# Side-chain substitutions in a nanobody against a DUF1963 protein

The target was a DUF1963 domain-containing protein from Bacillales, possibly just one domain of it: MSQLNSQIGGYPSWVQDPAYPLCPCCEQRMRFIGQIDYADFDEYAEGIFYMFICPKDSITATIYQQS

The starting binder was a nanobody (VHH) of 122 residues: QVQLQESGGGSVQPGGSLTLSCAASGYTGSILLSGWFRQAPGKENEGVAAIITRTGVTTYADSVKGRFTISRDNAKDTVYLRMNSLKPEDTAIYYCASVTFYSKRGVSFGYWGQGTQVTVSS

A model of the two together, with the target as the first chain:
Amino acid sequence: MSQLNSQIGGYPSWVQDPAYPLCPCCEQRMRFIGQIDYADFDEYAEGIFYMFICPKDSITATIYQQS
Amino acid sequence: QVQLQESGGGSVQPGGSLTLSCAASGYTGSILLSGWFRQAPGKENEGVAAIITRTGVTTYADSVKGRFTISRDNAKDTVYLRMNSLKPEDTAIYYCASVTFYSKRGVSFGYWGQGTQVTVSS
């Protein structure tokens, strides 16, 4: 079974507890826009980067999780 | 901090091409990956393409595969999105963002700029 988790759009494939960040300006839950499984692009890398954007403000957030 | 500035948008006819640029400044050595996102009027933000800084490996949304190419000029700290075979549904404001991951802990916040408008219409 493939464990590849890179995607643009859709829903996060959380490898730890779900952790949607809140926008530091408006405190709304930030919108998920994609994730990158580092192993898809570097065979010795581990972990997933999850990318978010605030729907109201010009703010992005990035979270890293590793199982 | 890393600062990003988008440019290169404009109006084209269907089937046309445009290349967007995203210039990075500041602590650019900490950039792990860069990406492009877009928002069409009345729609949610959509991820478009991303590139891993160290390896150059890319990923694309299904809706743009085969038509868009993301690339990076490491000497200029600039990321490009070459868009070919443009369609009316590609009309949107395009934003670039970078993932800076100095620590594998917590949440890293950043900013994206004002964006650059791409309009595809006859």

The site lay largely on target strands carrying I33, I36, F49, M51, I53 and the stretch from I59 to Y64. Around them were the target's helical D40 and F41 and loop residues such as I8, P24 and M30. Numbering runs sequentially along each chain and follows no antibody scheme.

All structures, and every gain or loss in binding, were computed and not checked by experiment. Each trial was made on the best design so far, the incumbent, and compared with it. The first incumbent was the starting nanobody, which could not be placed on the target with confidence.

## Trial 1: F101W

F101W, in CDR3, performed about as well as the incumbent in silico. Tryptophan offered a larger aromatic face than phenylalanine, but the binder had no reliable placement with either. The substitution was not kept.

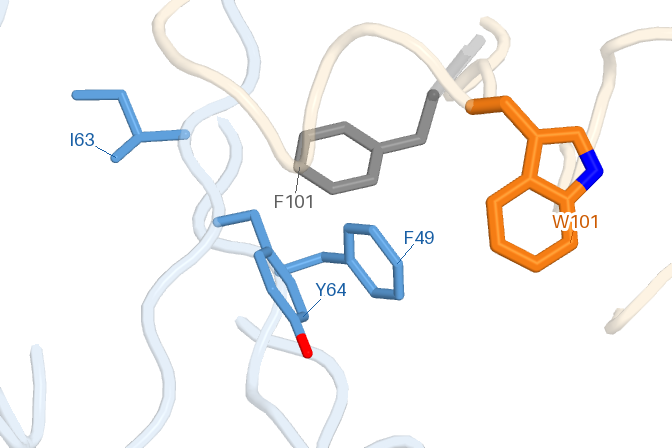
F101W is shown near target F49, I63 and Y64, with the old side chain gray, the new one orange and target residues blue. Here and below, any dashes link polar atoms that lie close in one sampled model; some don't hold up in repeat predictions, and the text doesn't count them.

## Trial 2: F109E

With F109E, the binder underperformed the incumbent in silico. A hydrophobic CDR3 ring became a carboxylate, which is costly to bury. That cost may have mattered, but neither design had dependable contacts to confirm it, and F109 stayed.

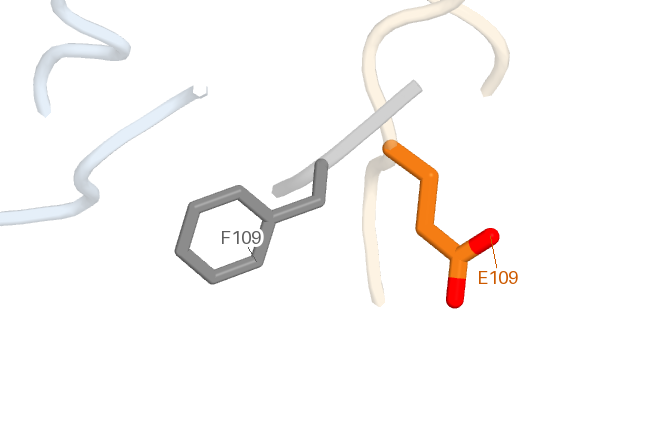
F109E is shown with the old binder laid onto the new pose and no target residue close enough to draw.

## Trial 3: I52F and Y111V

The pair I52F and Y111V came out level with the incumbent in silico. Contacts could now be read: in CDR2, F52 packed against target I36 and F41, and in CDR3 the backbone of V111 hydrogen-bonded to target T60. An aromatic ring suits such nonpolar neighbors, yet the better-defined complex brought no predicted advantage. Neither change was retained.

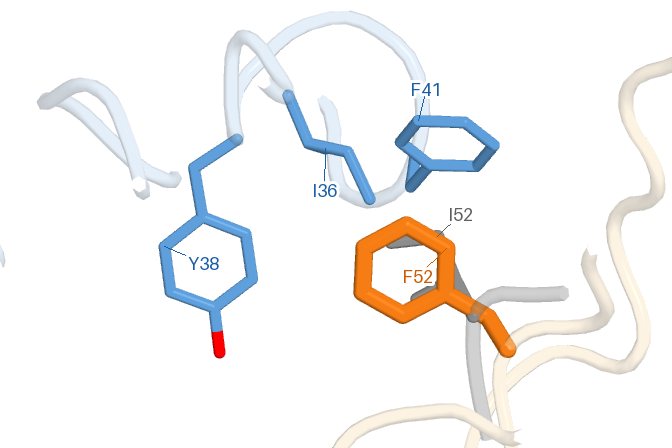
I52F is shown beside target I36, Y38 and F41.

## Trial 4: A97G and G110K

Combining A97G with G110K made no appreciable difference in silico. One CDR3 position lost a methyl group and gained flexibility, while the other acquired a long, positively charged side chain. The binding arrangement remained uncertain, and both were dropped.

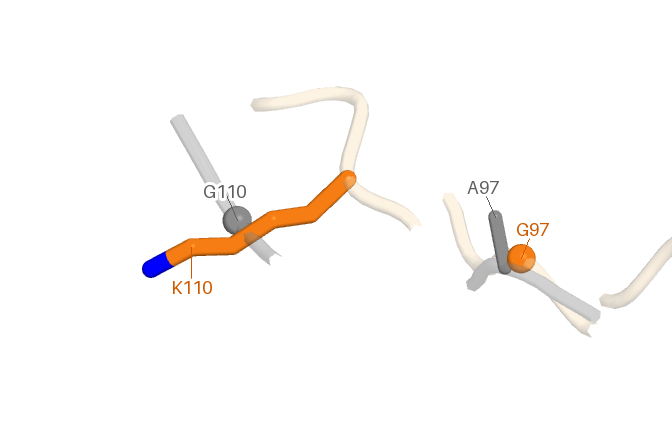
G110K and A97G are shown with the old binder laid onto the new pose and no target residue near enough to draw.

## Trial 5: I52F and T55A

Together, the CDR2 substitutions I52F and T55A roughly matched the incumbent in silico. The binder's F52 rested against target Y38 and F41, while the small A55 only grazed target F41. As in trial 3, the new ring found aromatic company without a predicted gain, so the incumbent stood.

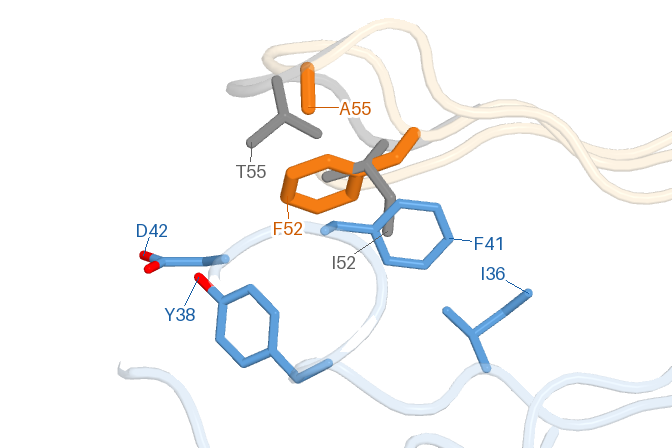
I52F and T55A are shown with target I36, Y38, F41 and D42.

## Trial 6: S108P

S108P neither outperformed nor underperformed the incumbent in silico. Proline restricts the backbone and lacks an amide hydrogen to donate. With no trustworthy placement before or after, the trial revealed little about this CDR3 position, and serine was kept.

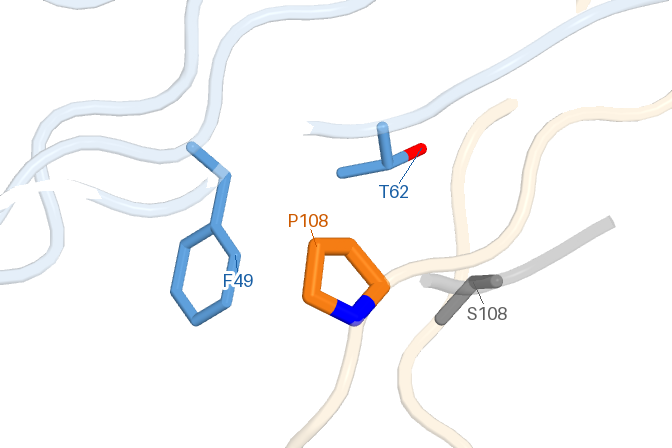
S108P is shown near target F49 and T62, with the old binder laid onto the new pose.

## Trial 7: G106A and S108W

A variant carrying G106A and S108W underperformed in silico. The changes removed a flexible glycine from CDR3 and put a bulky ring system in place of a small polar group. Either could have disturbed the loop, but there were no reliable contacts to explain the decline. Both were discarded.

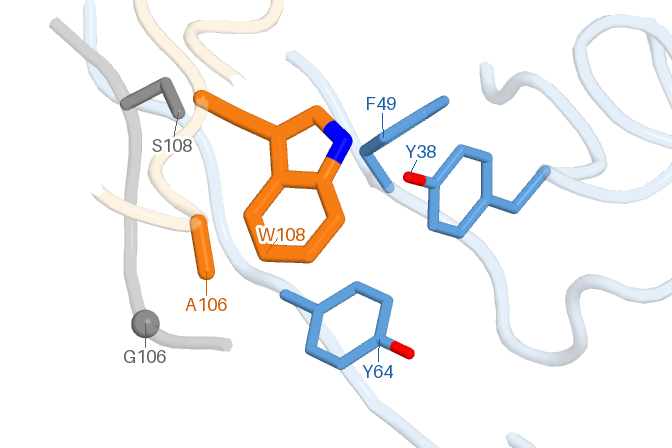
S108W and G106A are shown near target Y38, F49 and Y64, with the old binder laid onto the new pose.

## Trial 8: L33F and R54K

L33F with R54K ran about even with the incumbent in silico. In CDR1, F33 settled against target I36, F41 and M51, a hydrophobic cluster chemically suited to a phenyl ring. In CDR2, K54 preserved the positive charge and merely brushed target F41. The pair was not carried forward.

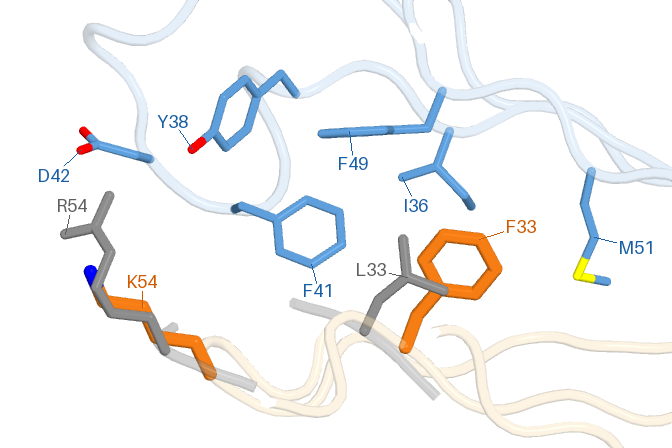
L33F and R54K are shown with target I36, Y38, F41, D42, F49 and M51.

## Trial 9: L33H and T58S

For L33H and T58S, the result in silico was essentially unchanged. Histidine put a more polar ring in CDR1, and serine removed a methyl group from CDR2. Unlike the preceding variant, this one could not be positioned confidently, perhaps because histidine suited the hydrophobic cluster less well. Neither substitution was adopted.

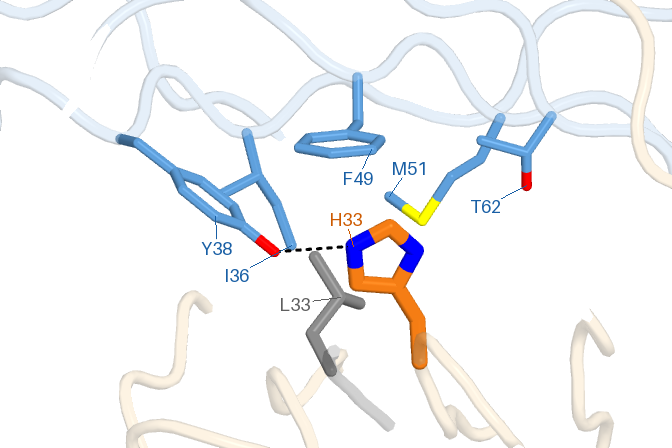
L33H is shown near target I36, Y38, F49, M51 and T62.

## Trial 10: L33F

On its own, L33F was on a par with the incumbent in silico. The binder's F33 again lay against target I36, F41 and M51, so that packing had not required R54K. A reproducible contact still did not amount to stronger predicted binding, and leucine remained.

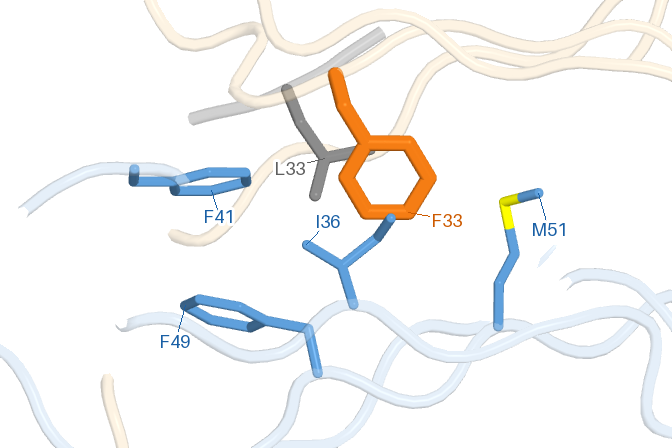
L33F is shown among target I36, F41, F49 and M51.

## Trial 11: L32W and K104Y

Introducing L32W and K104Y left performance in silico about where it was. In CDR1, W32 packed against target F49 and T62, whereas Y104 in CDR3 found no consistent partner. The added aromatic surface was thus only partly used, and the starting design remained the incumbent.

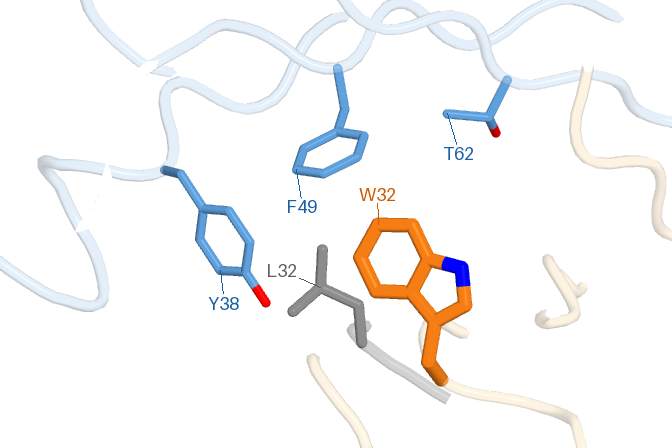
L32W is shown beside target Y38, F49 and T62.

## Trial 12: T55S

T55S effectively tied with the incumbent in silico. This conservative CDR2 change kept the hydroxyl and removed a methyl group. The binder's placement stayed unresolved, and threonine was retained.

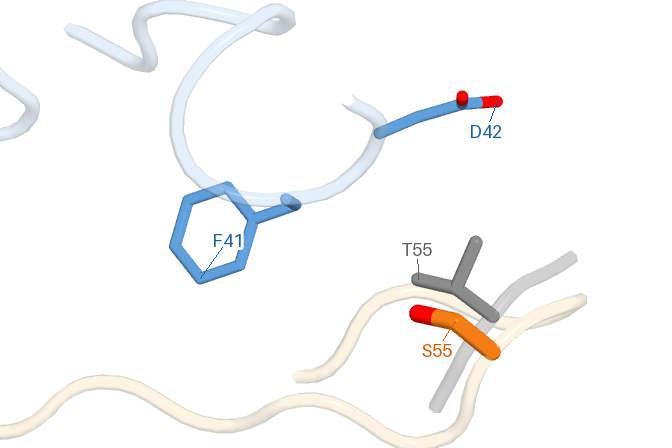
T55S is shown near target F41 and D42.

## Trial 13: F109W

F109W outperformed the incumbent in silico. Where the phenylalanine design had lacked a dependable placement, W109 in CDR3 now packed against target P24, M30, I59 and A61. These nonpolar residues came from both loop and strand, and the broad indole probably spanned them better than a phenyl ring could. That reading also fitted the decline with glutamate in trial 2. As the only change, F109W could take the credit, and this variant became the incumbent.

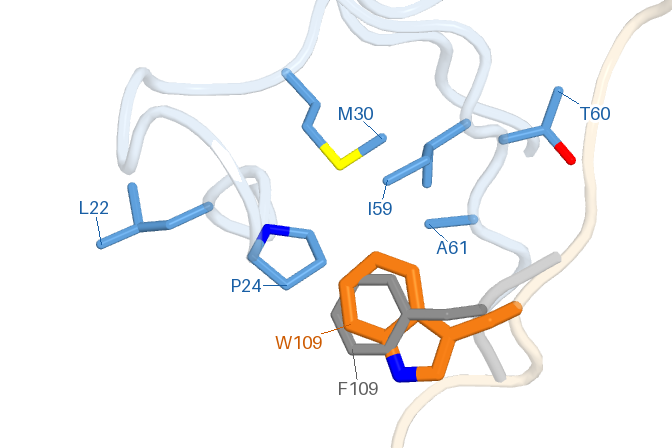
F109W is shown with target L22, P24, M30, I59, T60 and A61.

## Trial 14: T55S and S108P

Added to the new incumbent, T55S and S108P underperformed in silico. The binder's T55 had lightly touched target D40 and F41, and S108 had made a backbone-to-backbone hydrogen bond with target T62. Afterward, the complex could no longer be modelled confidently.

Proline was the likelier cause, since it can disrupt strand-like backbone pairing, although the two effects were not separated. Each change had been neutral in the starting design, which perhaps had no settled interface to lose. Both were rejected.

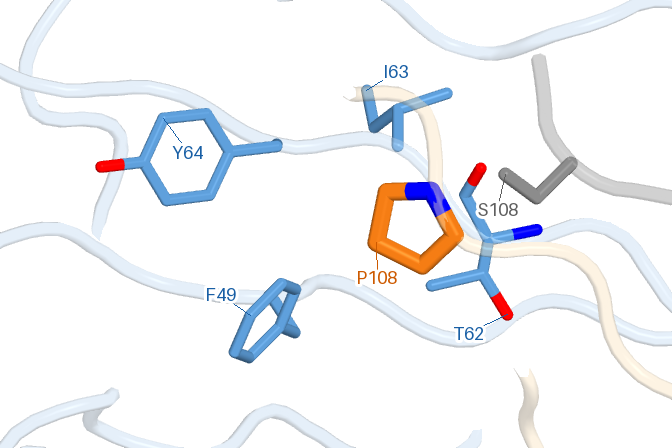
S108P is shown near target F49, T62, I63 and Y64, with the variant laid onto the earlier design's pose.

## Trial 15: V99W and F101Y

The CDR3 pair V99W and F101Y outperformed the incumbent in silico by a wide margin. V99 had packed against target M51 and T62. W99 kept target M51, reached target I33 and T60, and hydrogen-bonded to the backbone of target F52. Tryptophan suits such a spot because it combines a wide nonpolar face with an NH donor. Y101 lay against target F49 and Y64, just as F101 had.

Elsewhere, the binder's L33 gained packing with target M51, I52 with target I36, and V57 with target D40, while Y111 lost its packing with target I59. The new contacts suggested W99 as the main contributor, but neither substitution was tried alone. Both joined F109W in the incumbent.

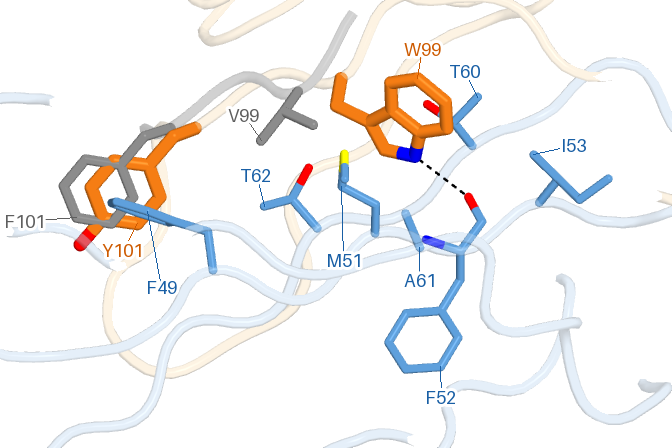
V99W and F101Y are shown with target F49, M51, F52, I53, T60, A61 and T62.

## Trial 16: A97L and K104R

With A97L and K104R, both in CDR3, the design underperformed badly in silico. Like the alanine before it, L97 hardly reached target T60. R104 kept lysine's contact with target Y64 and added target F49.

Other contacts shifted. The binder's S98 lost its backbone hydrogen bond to target T60, W99 exchanged target I33 for T62, and Y111 regained target I59. Packing against target I8 passed from the binder's A61 to its A50. The larger leucine may have crowded the base of CDR3, but the contacts did not fully explain so large a drop or assign it to one change. Neither was kept.

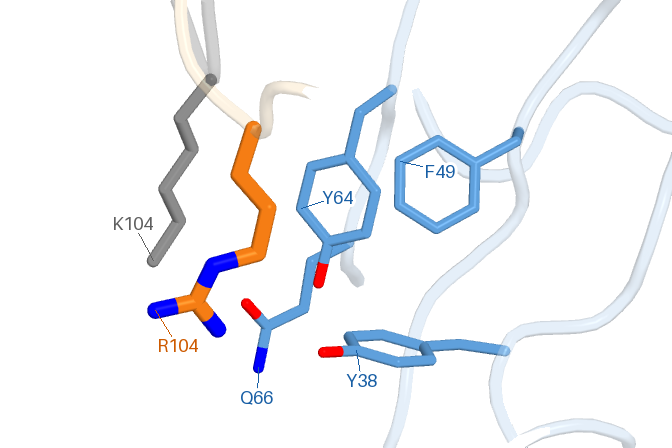
K104R is shown near target Y38, F49, Y64 and Q66.

## Trial 17: W109Y and G110E

W109Y combined with G110E underperformed the incumbent sharply in silico. The binder's W109 had covered target P24, M30, I59 and A61, while the backbone of G110 had hydrogen-bonded to target T60. The variant had no reliable placement. Tyrosine may have covered the patch less well, and glutamate may have hindered the close backbone approach that glycine allowed. Their effects could not be separated, and both were dropped.

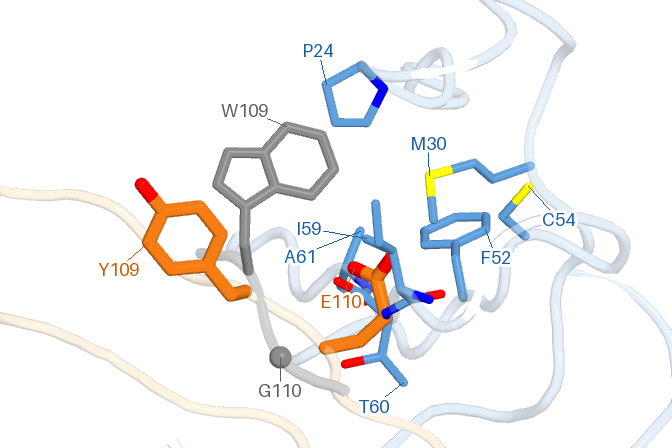
W109Y and G110E are shown near target P24, M30, I59, T60 and A61, with the variant laid onto the earlier design's pose.

## Trial 18: W99L and S108P

In silico, W99L with S108P underperformed by a large margin. The binder's position on the target became uncertain again. Leucine was still hydrophobic, but it was smaller than W99 and could not reproduce its hydrogen bond to target F52. Proline again threatened the backbone pairing with target T62. Either could have contributed, and the incumbent was unchanged.

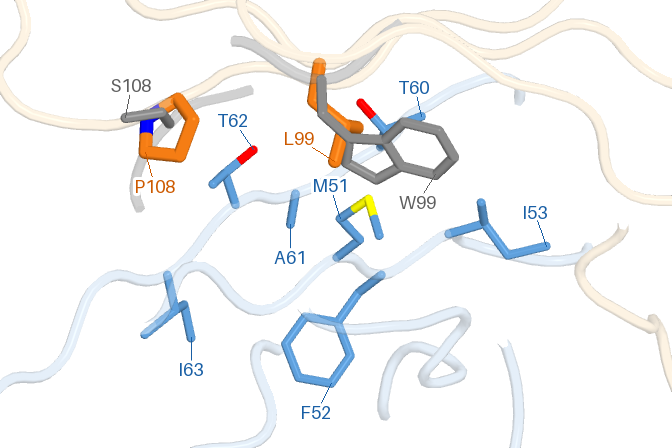
W99L and S108P are shown near target M51, F52, T60 and T62, with the variant laid onto the earlier design's pose.

## Trial 19: W99L and W109E

The combination of W99L and W109E heavily underperformed the incumbent in silico. The binder's W99 had lain against target I33, M51 and T60, and W109 against the patch around target P24 and M30. With both replaced, no dependable complex emerged. A carboxylate would be a poor match for that nonpolar patch, in keeping with trial 2, though the share due to leucine was unknown. Both tryptophans stayed.

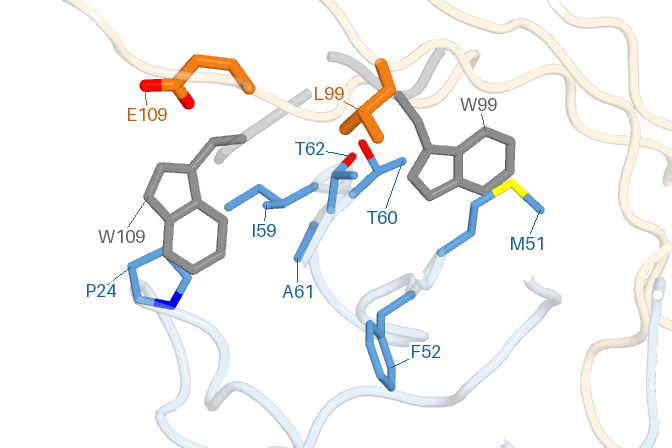
W99L and W109E are shown near target P24, M51, F52, I59 and T60, with the variant laid onto the earlier design's pose.

## The final design

The best design came from trial 15 and carried V99W, F101Y and F109W. It far outperformed the starting nanobody in silico and had a confidently predicted interface.

Its sequence was: QVQLQESGGGSVQPGGSLTLSCAASGYTGSILLSGWFRQAPGKENEGVAAIITRTGVTTYADSVKGRFTISRDNAKDTVYLRMNSLKPEDTAIYYCASWTYYSKRGVSWGYWGQGTQVTVSS

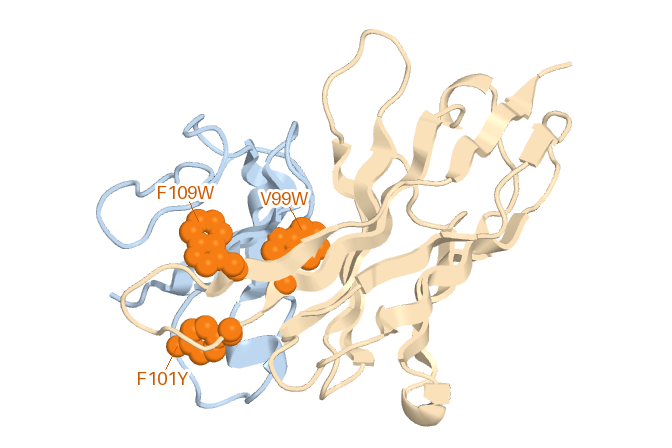
The whole final complex is shown with the target pale blue, the binder pale orange and the side chains that differ from the start as orange spheres.

## What the predictions favored for this target

Above all, the predictions favored large aromatic side chains at particular CDR3 positions. Tryptophan at binder position 109 covered target P24, M30, I59 and A61, and was the only improvement shown in isolation. Tryptophan at 99, introduced alongside Y101, combined packing around target M51 with a hydrogen bond to the backbone of target F52. At 101, phenylalanine and tyrosine both reached target F49 and Y64.

They also favored a binder backbone free to bond along the target's strand, with S98, G110 and Y111 engaging target T60, and T100 and S108 engaging target T62. The framework's W112 extended this network to the backbone of target C54 and D57 through I59.

Around that core, the binder's hydrophobic L32, L33 and I52 covered the region of target I36, F41, F49 and M51. Aromatic replacements there brought no predicted gain in the starting design. In the framework, F37 packed against target I53, and E44 formed a salt bridge with target R31.

The predictions argued most directly against glutamate at binder position 109. From combined substitutions only, they also cautioned against replacing either new tryptophan with something smaller, putting proline at 108 or glutamate at 110 in an established interface, and pairing A97L with K104R.